A binder for this site on a MerR family transcriptional regulator from Paenibacillus thiaminolyticus has a mixed chemical problem to solve. The helices present aromatic and aliphatic side chains interspersed with charges, while a neighboring loop exposes polar backbone. Covering the greasy parts means also accommodating groups that would otherwise bond with water.

The target: MDKLSIGRMAELNHTSVQTLRYYYKLGLLKPEFVDETTGYRYYSIKQCARLDLINYMKYLGMSLDNIMAWFDSEDIASIPAMLREQAALVDRKRKELEQMDKAIQVSIKNYDTYMNAPQDGQLVLQRIPACYPIGEVPKTARCLKTR

The starting design, an 81-residue minibinder: MSKLKLFDEKNDLFLEMLNSGEFKDMDEKAIRKLFKIFAAAFFLGEDLEDAMKRMGLDSDENKDEIKEFIKAFKEYKKKKK

The two are predicted to dock like this:
Amino acid sequence: MDKLSIGRMAELNHTSVQTLRYYYKLGLLKPEFVDETTGYRYYSIKQCARLDLINYMKYLGMSLDNIMAWFDSEDIASIPAMLREQAALVDRKRKELEQMDKAIQVSIKNYDTYMNAPQDGQLVLQRIPACYPIGEVPKTARCLKTR
Amino acid sequence: MSKLKLFDEKNDLFLEMLNSGEFKDMDEKAIRKLFKIFAAAFFLGEDLEDAMKRMGLDSDENKDEIKEFIKAFKEYKKKKK
């Protein structure tokens, strides 16, 4: 059971046959056995570990070129700079998600306010409370202390 | 030595123990999680137990098989020195 068809390898590792063919083309991950008669590619269980390493580096934001360079490297001096750039990108994305969450919470609060407003035609525009601008909290809002 | 060659050497030891009689019947899901732990730990240069914790696998359904393997693997590496 050490030979895996390209289809089985893709299934076991939650990837695509197309991805595995591309890795073969690049020399990043080559099947251990190619049947001379059929040309079929066969992978081994050993290669699942290498694919997991490739996938982990992709998860961290490394390009395939960076991954191939890392594999060939005896010196990893360039890796810290790449990781710092990726960390900065992740930090910006985290802050963007925080702003998105705040906007969603404001929208939920506004809907809650609207749904609790009088329904009988009183000055609905007056009954819609002023939304706090994003990033402002009233100084006198004691029950909203989130400092 | 290149990082790929170093990885392959350590992976060979990992597989030697996986194919041993002690672990030959290990659940495939546990083996998969071990490969992921091994890959992350190798890249980050961290201990396998620390990688398991960081990845949230110390509360996984396969945690006992994974912990047993990691403990045995550390002893196996000592004997191969």

All structures and binding effects here come from computation, not from experiments. Each step changes the best design so far, called the parent. Binder residues are spelled out, while three-letter names such as Trp70 belong to the target.

## Step 1: Position 43

Phenylalanine 43, on the binder's second helix, lies against Tyr56, Met57, Leu60, Met62 and Trp70. Changing it to leucine is predicted to weaken binding greatly. Leucine picks up Ile79 but loses Leu60 and Met62, and that shorter reach may matter in this parent.

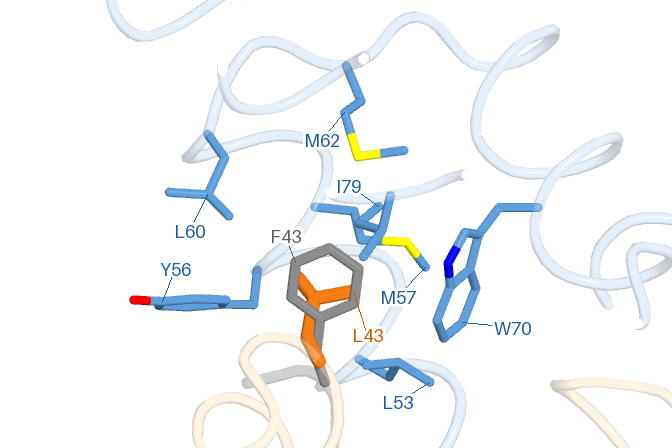
Phenylalanine 43 to leucine near Tyr56, Leu60 and Trp70, with the old side chain gray, the new orange and target residues blue. The close-ups each come from a single predicted structure, whose polar contacts are dashed; the text counts only contacts that most of the models share.

## Step 2: Positions 1, 4 and 8

This step changes methionine 1 to glutamine, leucine 4 to phenylalanine and aspartate 8 to glycine. The methionine grazes Ser73 and Glu74, the leucine touches Arg50 and Phe71, and the aspartate pairs with Arg50. According to the prediction, the variant binds far worse than the parent. No reliable pose emerges, though glycine necessarily forfeits the salt bridge and may loosen the first helix.

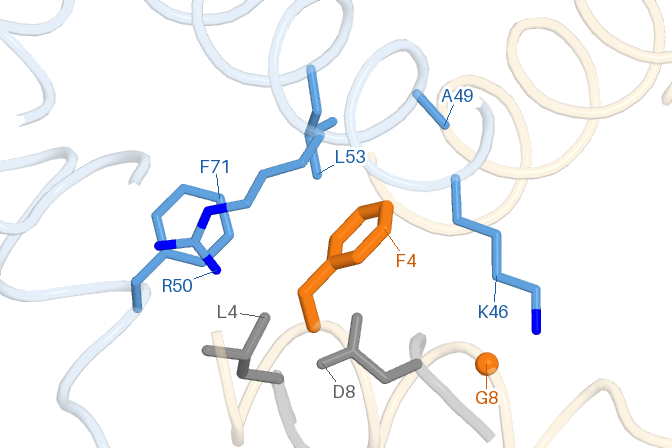
Leucine 4 to phenylalanine and aspartate 8 to glycine, near Arg50 and Phe71.

## Step 3: Position 3

Lysine 3, which begins the first helix against Trp70, Phe71 and Ile76, becomes asparagine. The variant outperforms the parent in the model and replaces it. Asparagine keeps the backbone hydrogen bonds to Phe71 and Ser73 and adds a bond to Trp70's backbone. Its short amide probably suits the exposed backbone here.

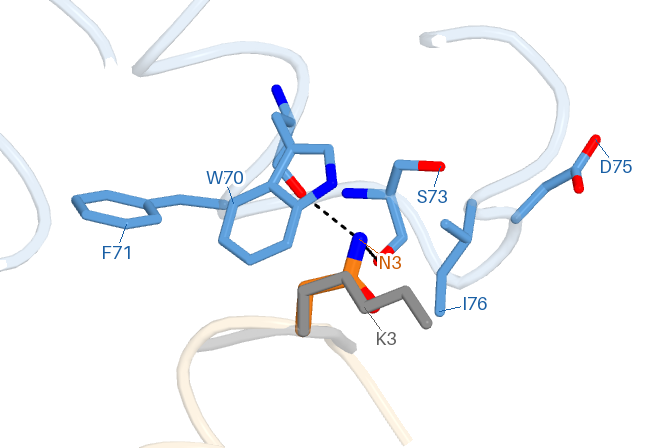
Lysine 3 to asparagine, near Trp70, Phe71 and Ser73.

## Step 4: Position 39

Alanine 39 sits on the second helix against Asp52 and Leu53. Once it becomes glutamate, predicted affinity is much lower. The new carboxylate lies close to Asp52, so charge repulsion is a likely cause, perhaps with crowding.

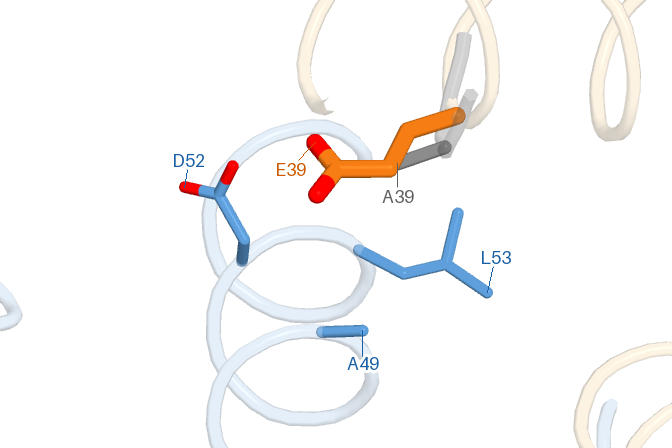
Alanine 39 to glutamate, near Asp52 and Leu53.

## Step 5: Positions 11, 40 and 43

The substitutions are asparagine 11 to glutamine, alanine 40 to tryptophan and phenylalanine 43 to lysine. The old residues respectively bond to Lys46's backbone, touch Tyr56 and fill the hydrophobic patch beside it. Computed affinity falls far below the parent's, and the model finds no convincing complex. Burying lysine's charge could be costly, but so could tryptophan's bulk.

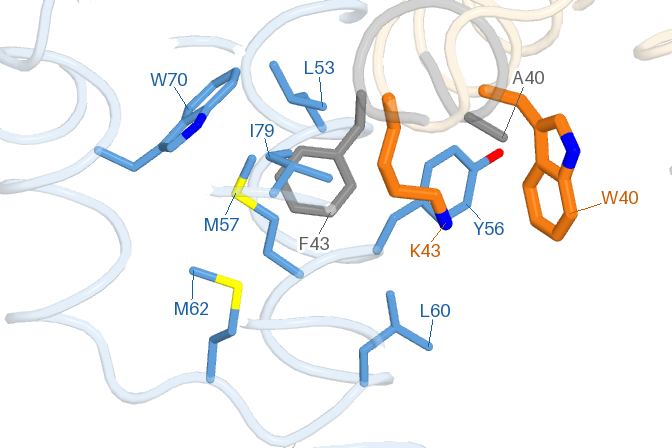
Alanine 40 to tryptophan and phenylalanine 43 to lysine, near Tyr56 and Trp70.

## Step 6: Position 4

Leucine 4, resting on Arg50 and Phe71, becomes tyrosine. The binder's modelled hold on the target is weaker. Tyrosine keeps both neighbors and even hydrogen-bonds to Arg50, so the contacts do not explain the loss.

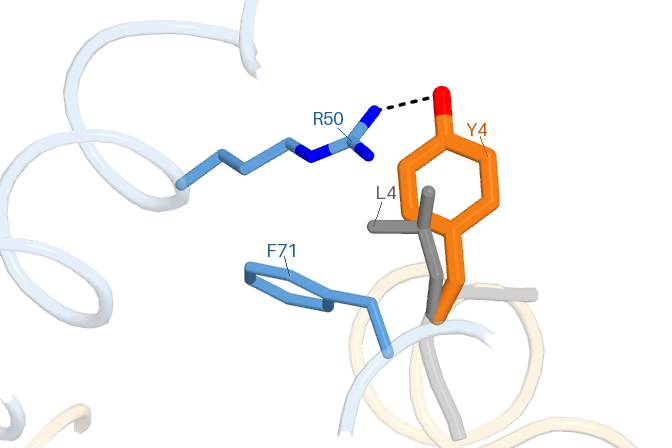
Leucine 4 to tyrosine, near Arg50 and Phe71.

## Step 7: Positions 3, 7 and 32

Next come asparagine 3 to tyrosine, phenylalanine 7 to leucine and arginine 32 to valine. The asparagine bonds to target backbone, the phenylalanine covers Ala49, Arg50 and Leu53, and the arginine pairs with Asp52. The combination is predicted to weaken binding sharply. Position 3's hydrogen bonds and the Asp52 salt bridge vanish, leucine reaches only Arg50, and aspartate 8 loses its own salt bridge. Any of these could contribute.

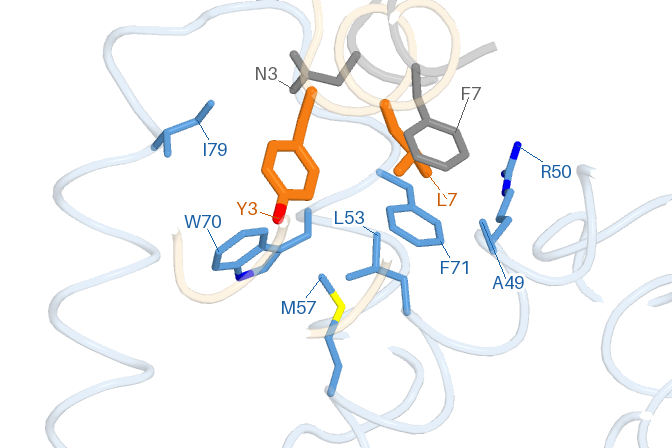
Asparagine 3 to tyrosine and phenylalanine 7 to leucine, near Arg50 and Trp70.

## Step 8: Positions 3, 4 and 7

Three first-helix residues spanning the surface from Ala49 to Ser73 change: asparagine 3 to glutamine, leucine 4 to methionine and phenylalanine 7 to tyrosine. The prediction has this variant binding worse than the parent. Tyrosine gains a bond to Ala49's backbone, but glutamine misses Trp70's, and asparagine 11 lets go of Lys46. The longer amide may fit poorly, though it is not tested alone.

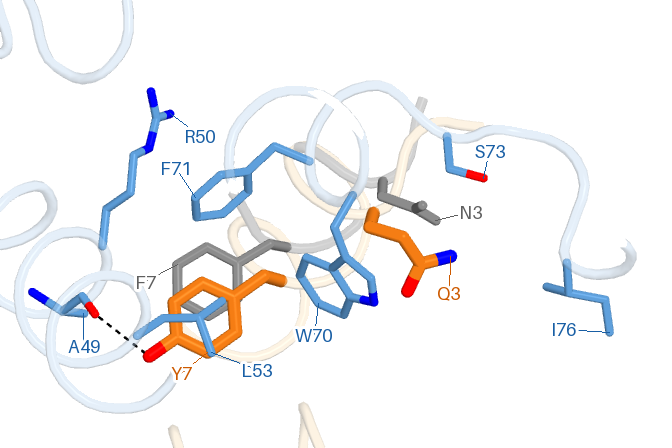
Asparagine 3 to glutamine and phenylalanine 7 to tyrosine, near Ala49 and Trp70.

## Step 9: Positions 42, 43 and 54

This step changes phenylalanine 42 to methionine, phenylalanine 43 to leucine and arginine 54 to leucine. Both rings touch Trp70, and the third-helix arginine hydrogen-bonds to Tyr56. The variant badly underperforms the parent in the calculation. Methionine shifts to Ile76, leucine 43 misses Leu60 and Met62, and the Tyr56 bond disappears. Removing two adjacent rings may leave the patch underfilled.

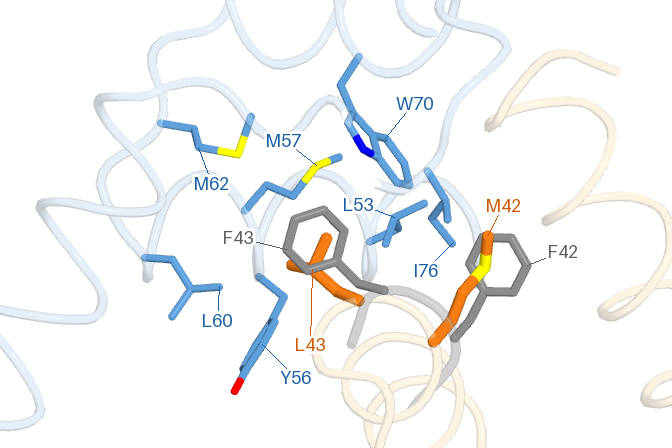
Phenylalanine 42 to methionine and phenylalanine 43 to leucine, near Tyr56, Trp70 and Ile76.

## Step 10: Positions 2, 32 and 39

Serine 2, touching Asp72, becomes histidine; arginine 32, paired with Asp52, becomes asparagine; and alanine 39, against Asp52 and Leu53, becomes tryptophan. With these in place, expected affinity is far lower, and the binder's placement is uncertain. Tryptophan may be too large here, and asparagine cannot supply arginine's charge.

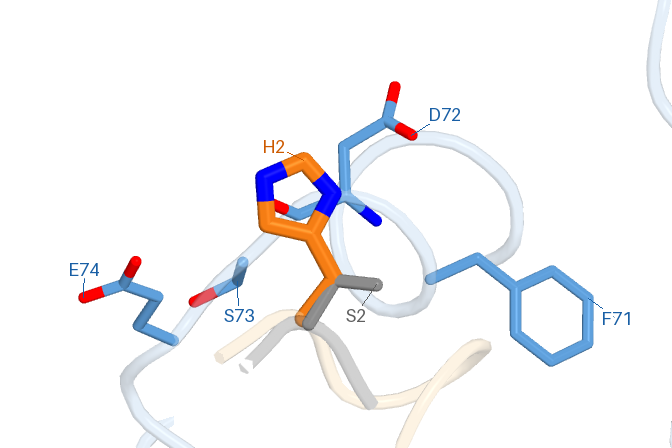
Serine 2 to histidine, near Asp72.

## Step 11: Positions 2, 15 and 35

The substitutions are serine 2 to threonine, leucine 15 to methionine and phenylalanine 35 to glutamine. The old residues touch Asp72, Lys46, and Cys48 with Ala49, respectively. Computed affinity is higher, making this the new parent. Threonine and methionine keep the same partners, glutamine hydrogen-bonds to Ile45's backbone, and asparagine 3 gains bonds to the backbone of Asp75 and Ile76. These polar contacts may help, but no single substitution can take the credit.

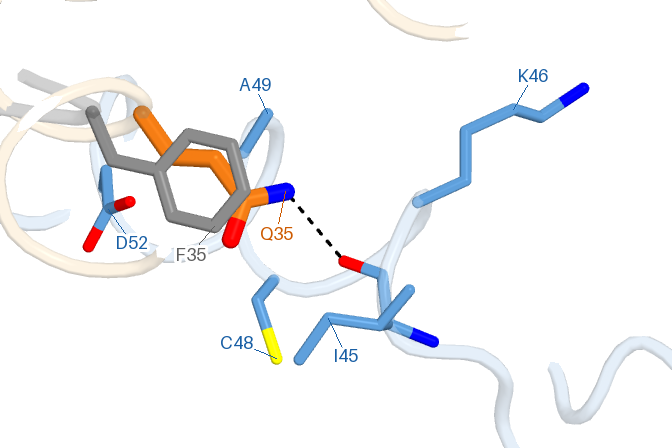
Phenylalanine 35 to glutamine, near Ile45, Cys48 and Ala49.

## Step 12: Positions 5, 6 and 40

Here we have lysine 5 to glutamate, leucine 6 to arginine and alanine 40 to valine. The lysine has no lasting partner, the leucine touches Ile76 and the alanine touches Tyr56. The modelled hold is essentially unchanged, so the parent stays. Arginine 6 bonds to Glu74's backbone, perhaps offsetting bonds lost between asparagine 3 and Ile76 and between arginine 54 and Tyr56.

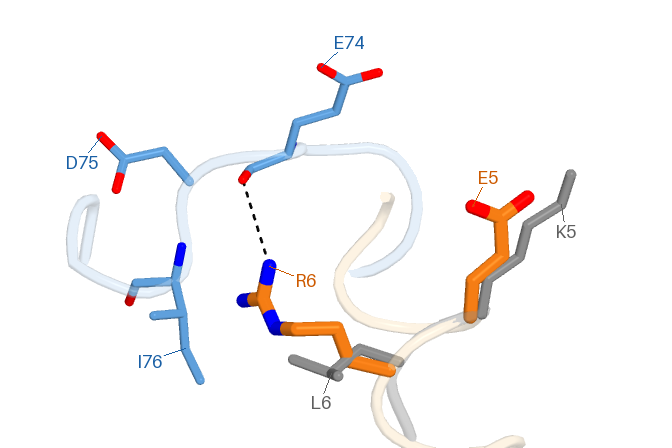
Lysine 5 to glutamate and leucine 6 to arginine, near Glu74 and Ile76.

## Step 13: Positions 2, 3 and 35

Three starting residues return: threonine 2 to serine, asparagine 3 to lysine and glutamine 35 to phenylalanine. The threonine touches Asp72, and both amides bond to target backbone. The reversal is predicted to weaken binding. Lysine keeps only the hydrogen bond to Phe71, and phenylalanine cannot make the one to Ile45, consistent with those polar contacts being useful.

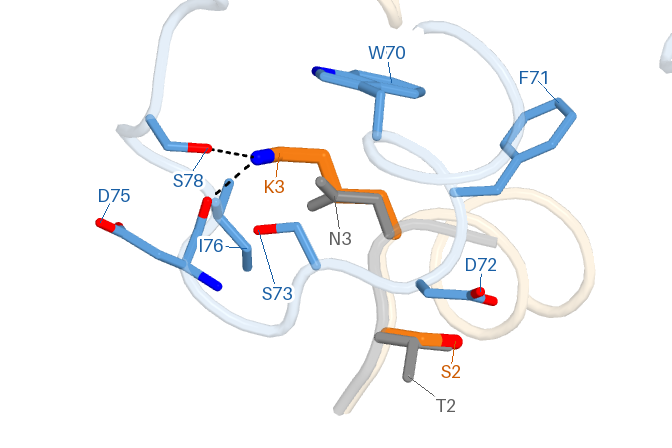
Threonine 2 to serine and asparagine 3 to lysine, near Trp70, Phe71 and Asp72.

## Step 14: Position 43

Phenylalanine 43 to leucine is tried in the current parent, where the ring spans Leu53, Tyr56, Met57, Leu60, Met62 and Trp70. According to the prediction, it binds about as well as the parent, which is retained. Leucine again trades Leu60 and Met62 for Ile79, so these contacts cannot explain the contrast with step 1. Improved anchoring elsewhere may make the ring less necessary.

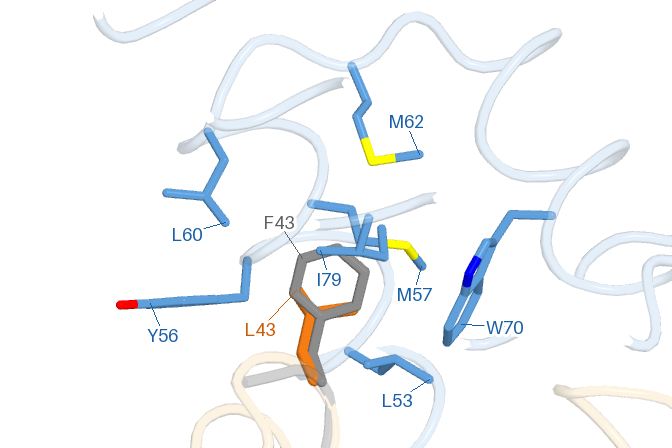
Phenylalanine 43 to leucine, near Leu60, Met62 and Ile79.

## Step 15: Positions 6, 8 and 55

Leucine 6, on Ile76, becomes arginine; aspartate 8, paired with Arg50, becomes asparagine; and methionine 55, without a steady partner, becomes leucine. The variant roughly matches the parent in the model and is set aside. Arginine bonds to Glu74's backbone, leucine 55 brushes Tyr56, and the Arg50 salt bridge goes, suggesting it is dispensable in this combination.

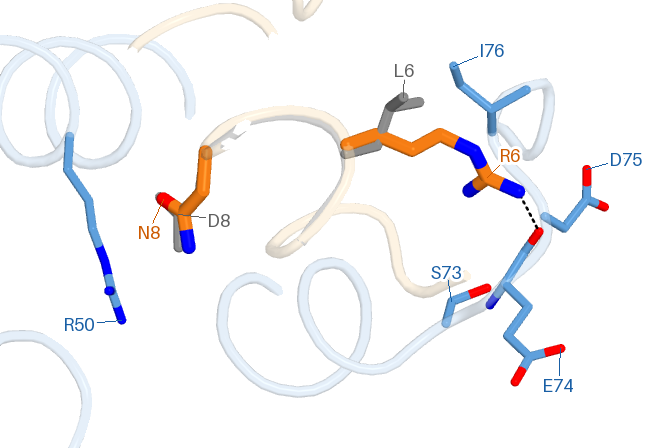
Leucine 6 to arginine and aspartate 8 to asparagine, near Glu74 and Arg50.

## Step 16: Position 33

Lysine 33, on the second helix, makes no persistent target contact. Once it becomes alanine, predicted affinity is about the same, and the parent stands. Alanine touches no target residue either, which probably explains the indifference.

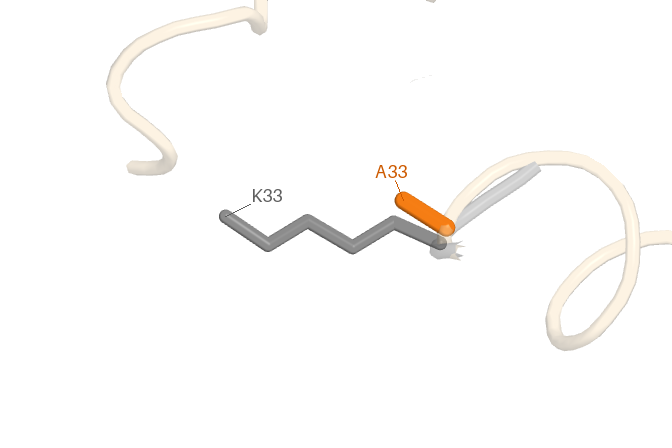
Lysine 33 to alanine, with no target residue close enough to draw.

## Step 17: Position 40

Alanine 40, against Tyr56, becomes valine on its own. Computed affinity is similar, and the substitution is not kept. Valine still meets Tyr56 while arginine 54 loses its bond there, so the extra bulk seems to bring no net benefit.

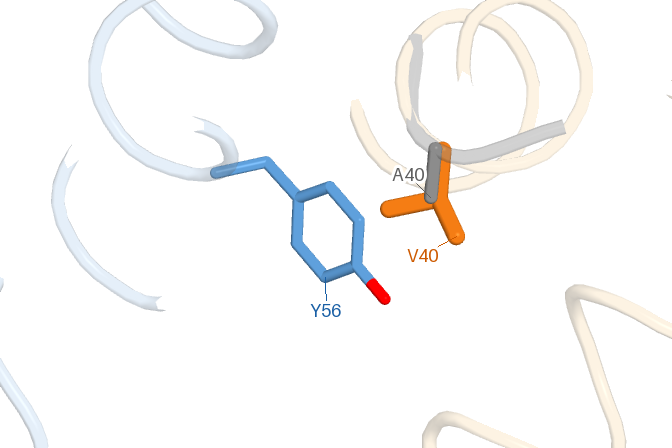
Alanine 40 to valine, beside Tyr56.

## Step 18: Positions 35, 40 and 59

This step combines glutamine 35 to leucine, alanine 40 to valine and serine 59 to lysine. The glutamine bonds to Ile45, the alanine touches Tyr56, and the serine sits in a loop without steady target contact. The modelled hold barely changes, leaving the parent in place. Leucine nestles against Ile45 and Ala49, suggesting that packing can stand in for glutamine's hydrogen bond.

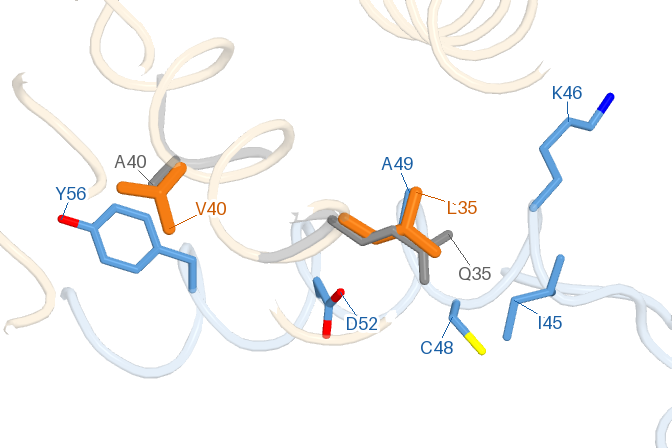
Glutamine 35 to leucine and alanine 40 to valine, near Ile45, Ala49 and Tyr56.

## Step 19: Position 6

Leucine 6, touching Ile76, becomes arginine alone. This has no appreciable effect on predicted binding and is not adopted. Arginine bonds to Glu74's backbone but leaves Ile76, as does one hydrogen bond from asparagine 3, apparently an even trade.

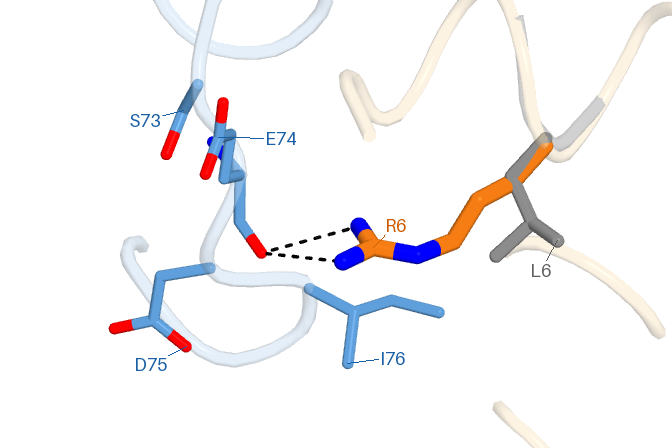
Leucine 6 to arginine, near Glu74 and Ile76.

## What the target asks for

The best design comes from step 11 and carries serine 2 to threonine, lysine 3 to asparagine, leucine 15 to methionine and phenylalanine 35 to glutamine. It is predicted to bind far better than the start, with a confidently modelled interface.

Its sequence: MTNLKLFDEKNDLFMEMLNSGEFKDMDEKAIRKLQKIFAAAFFLGEDLEDAMKRMGLDSDENKDEIKEFIKAFKEYKKKKK

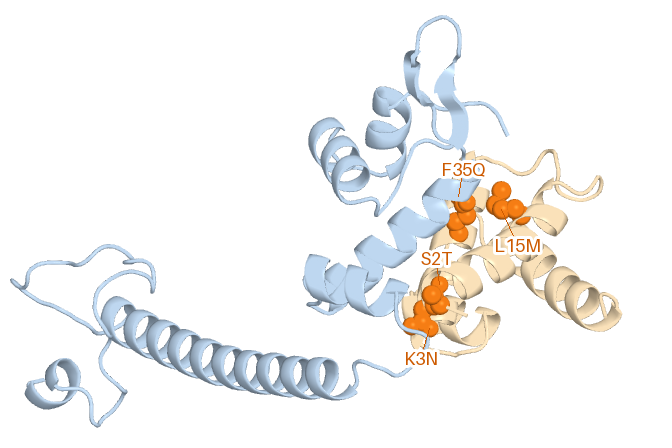
The final complex, with the target pale blue, the binder pale orange and side chains that differ from the start as orange spheres.

The predictions favor asparagine at binder position 3, bonding to the backbone between Trp70 and Ile76; this is the only gain traced to one substitution. They favor leucine over tyrosine at 4 and a small, uncharged residue at 39, beside Asp52. Position 43 suits a hydrophobic side chain, with phenylalanine the safer choice across parents. Phenylalanines 7 and 42 and arginine 32 look worth keeping, although they are only ever changed alongside other residues.

There is more freedom elsewhere: leucine or arginine at 6, lysine or alanine at 33, glutamine or leucine at 35, and alanine or valine at 40. The computed results argue against a negative charge at 39 and, less directly, against tryptophan at 39 or 40 and lysine at 43.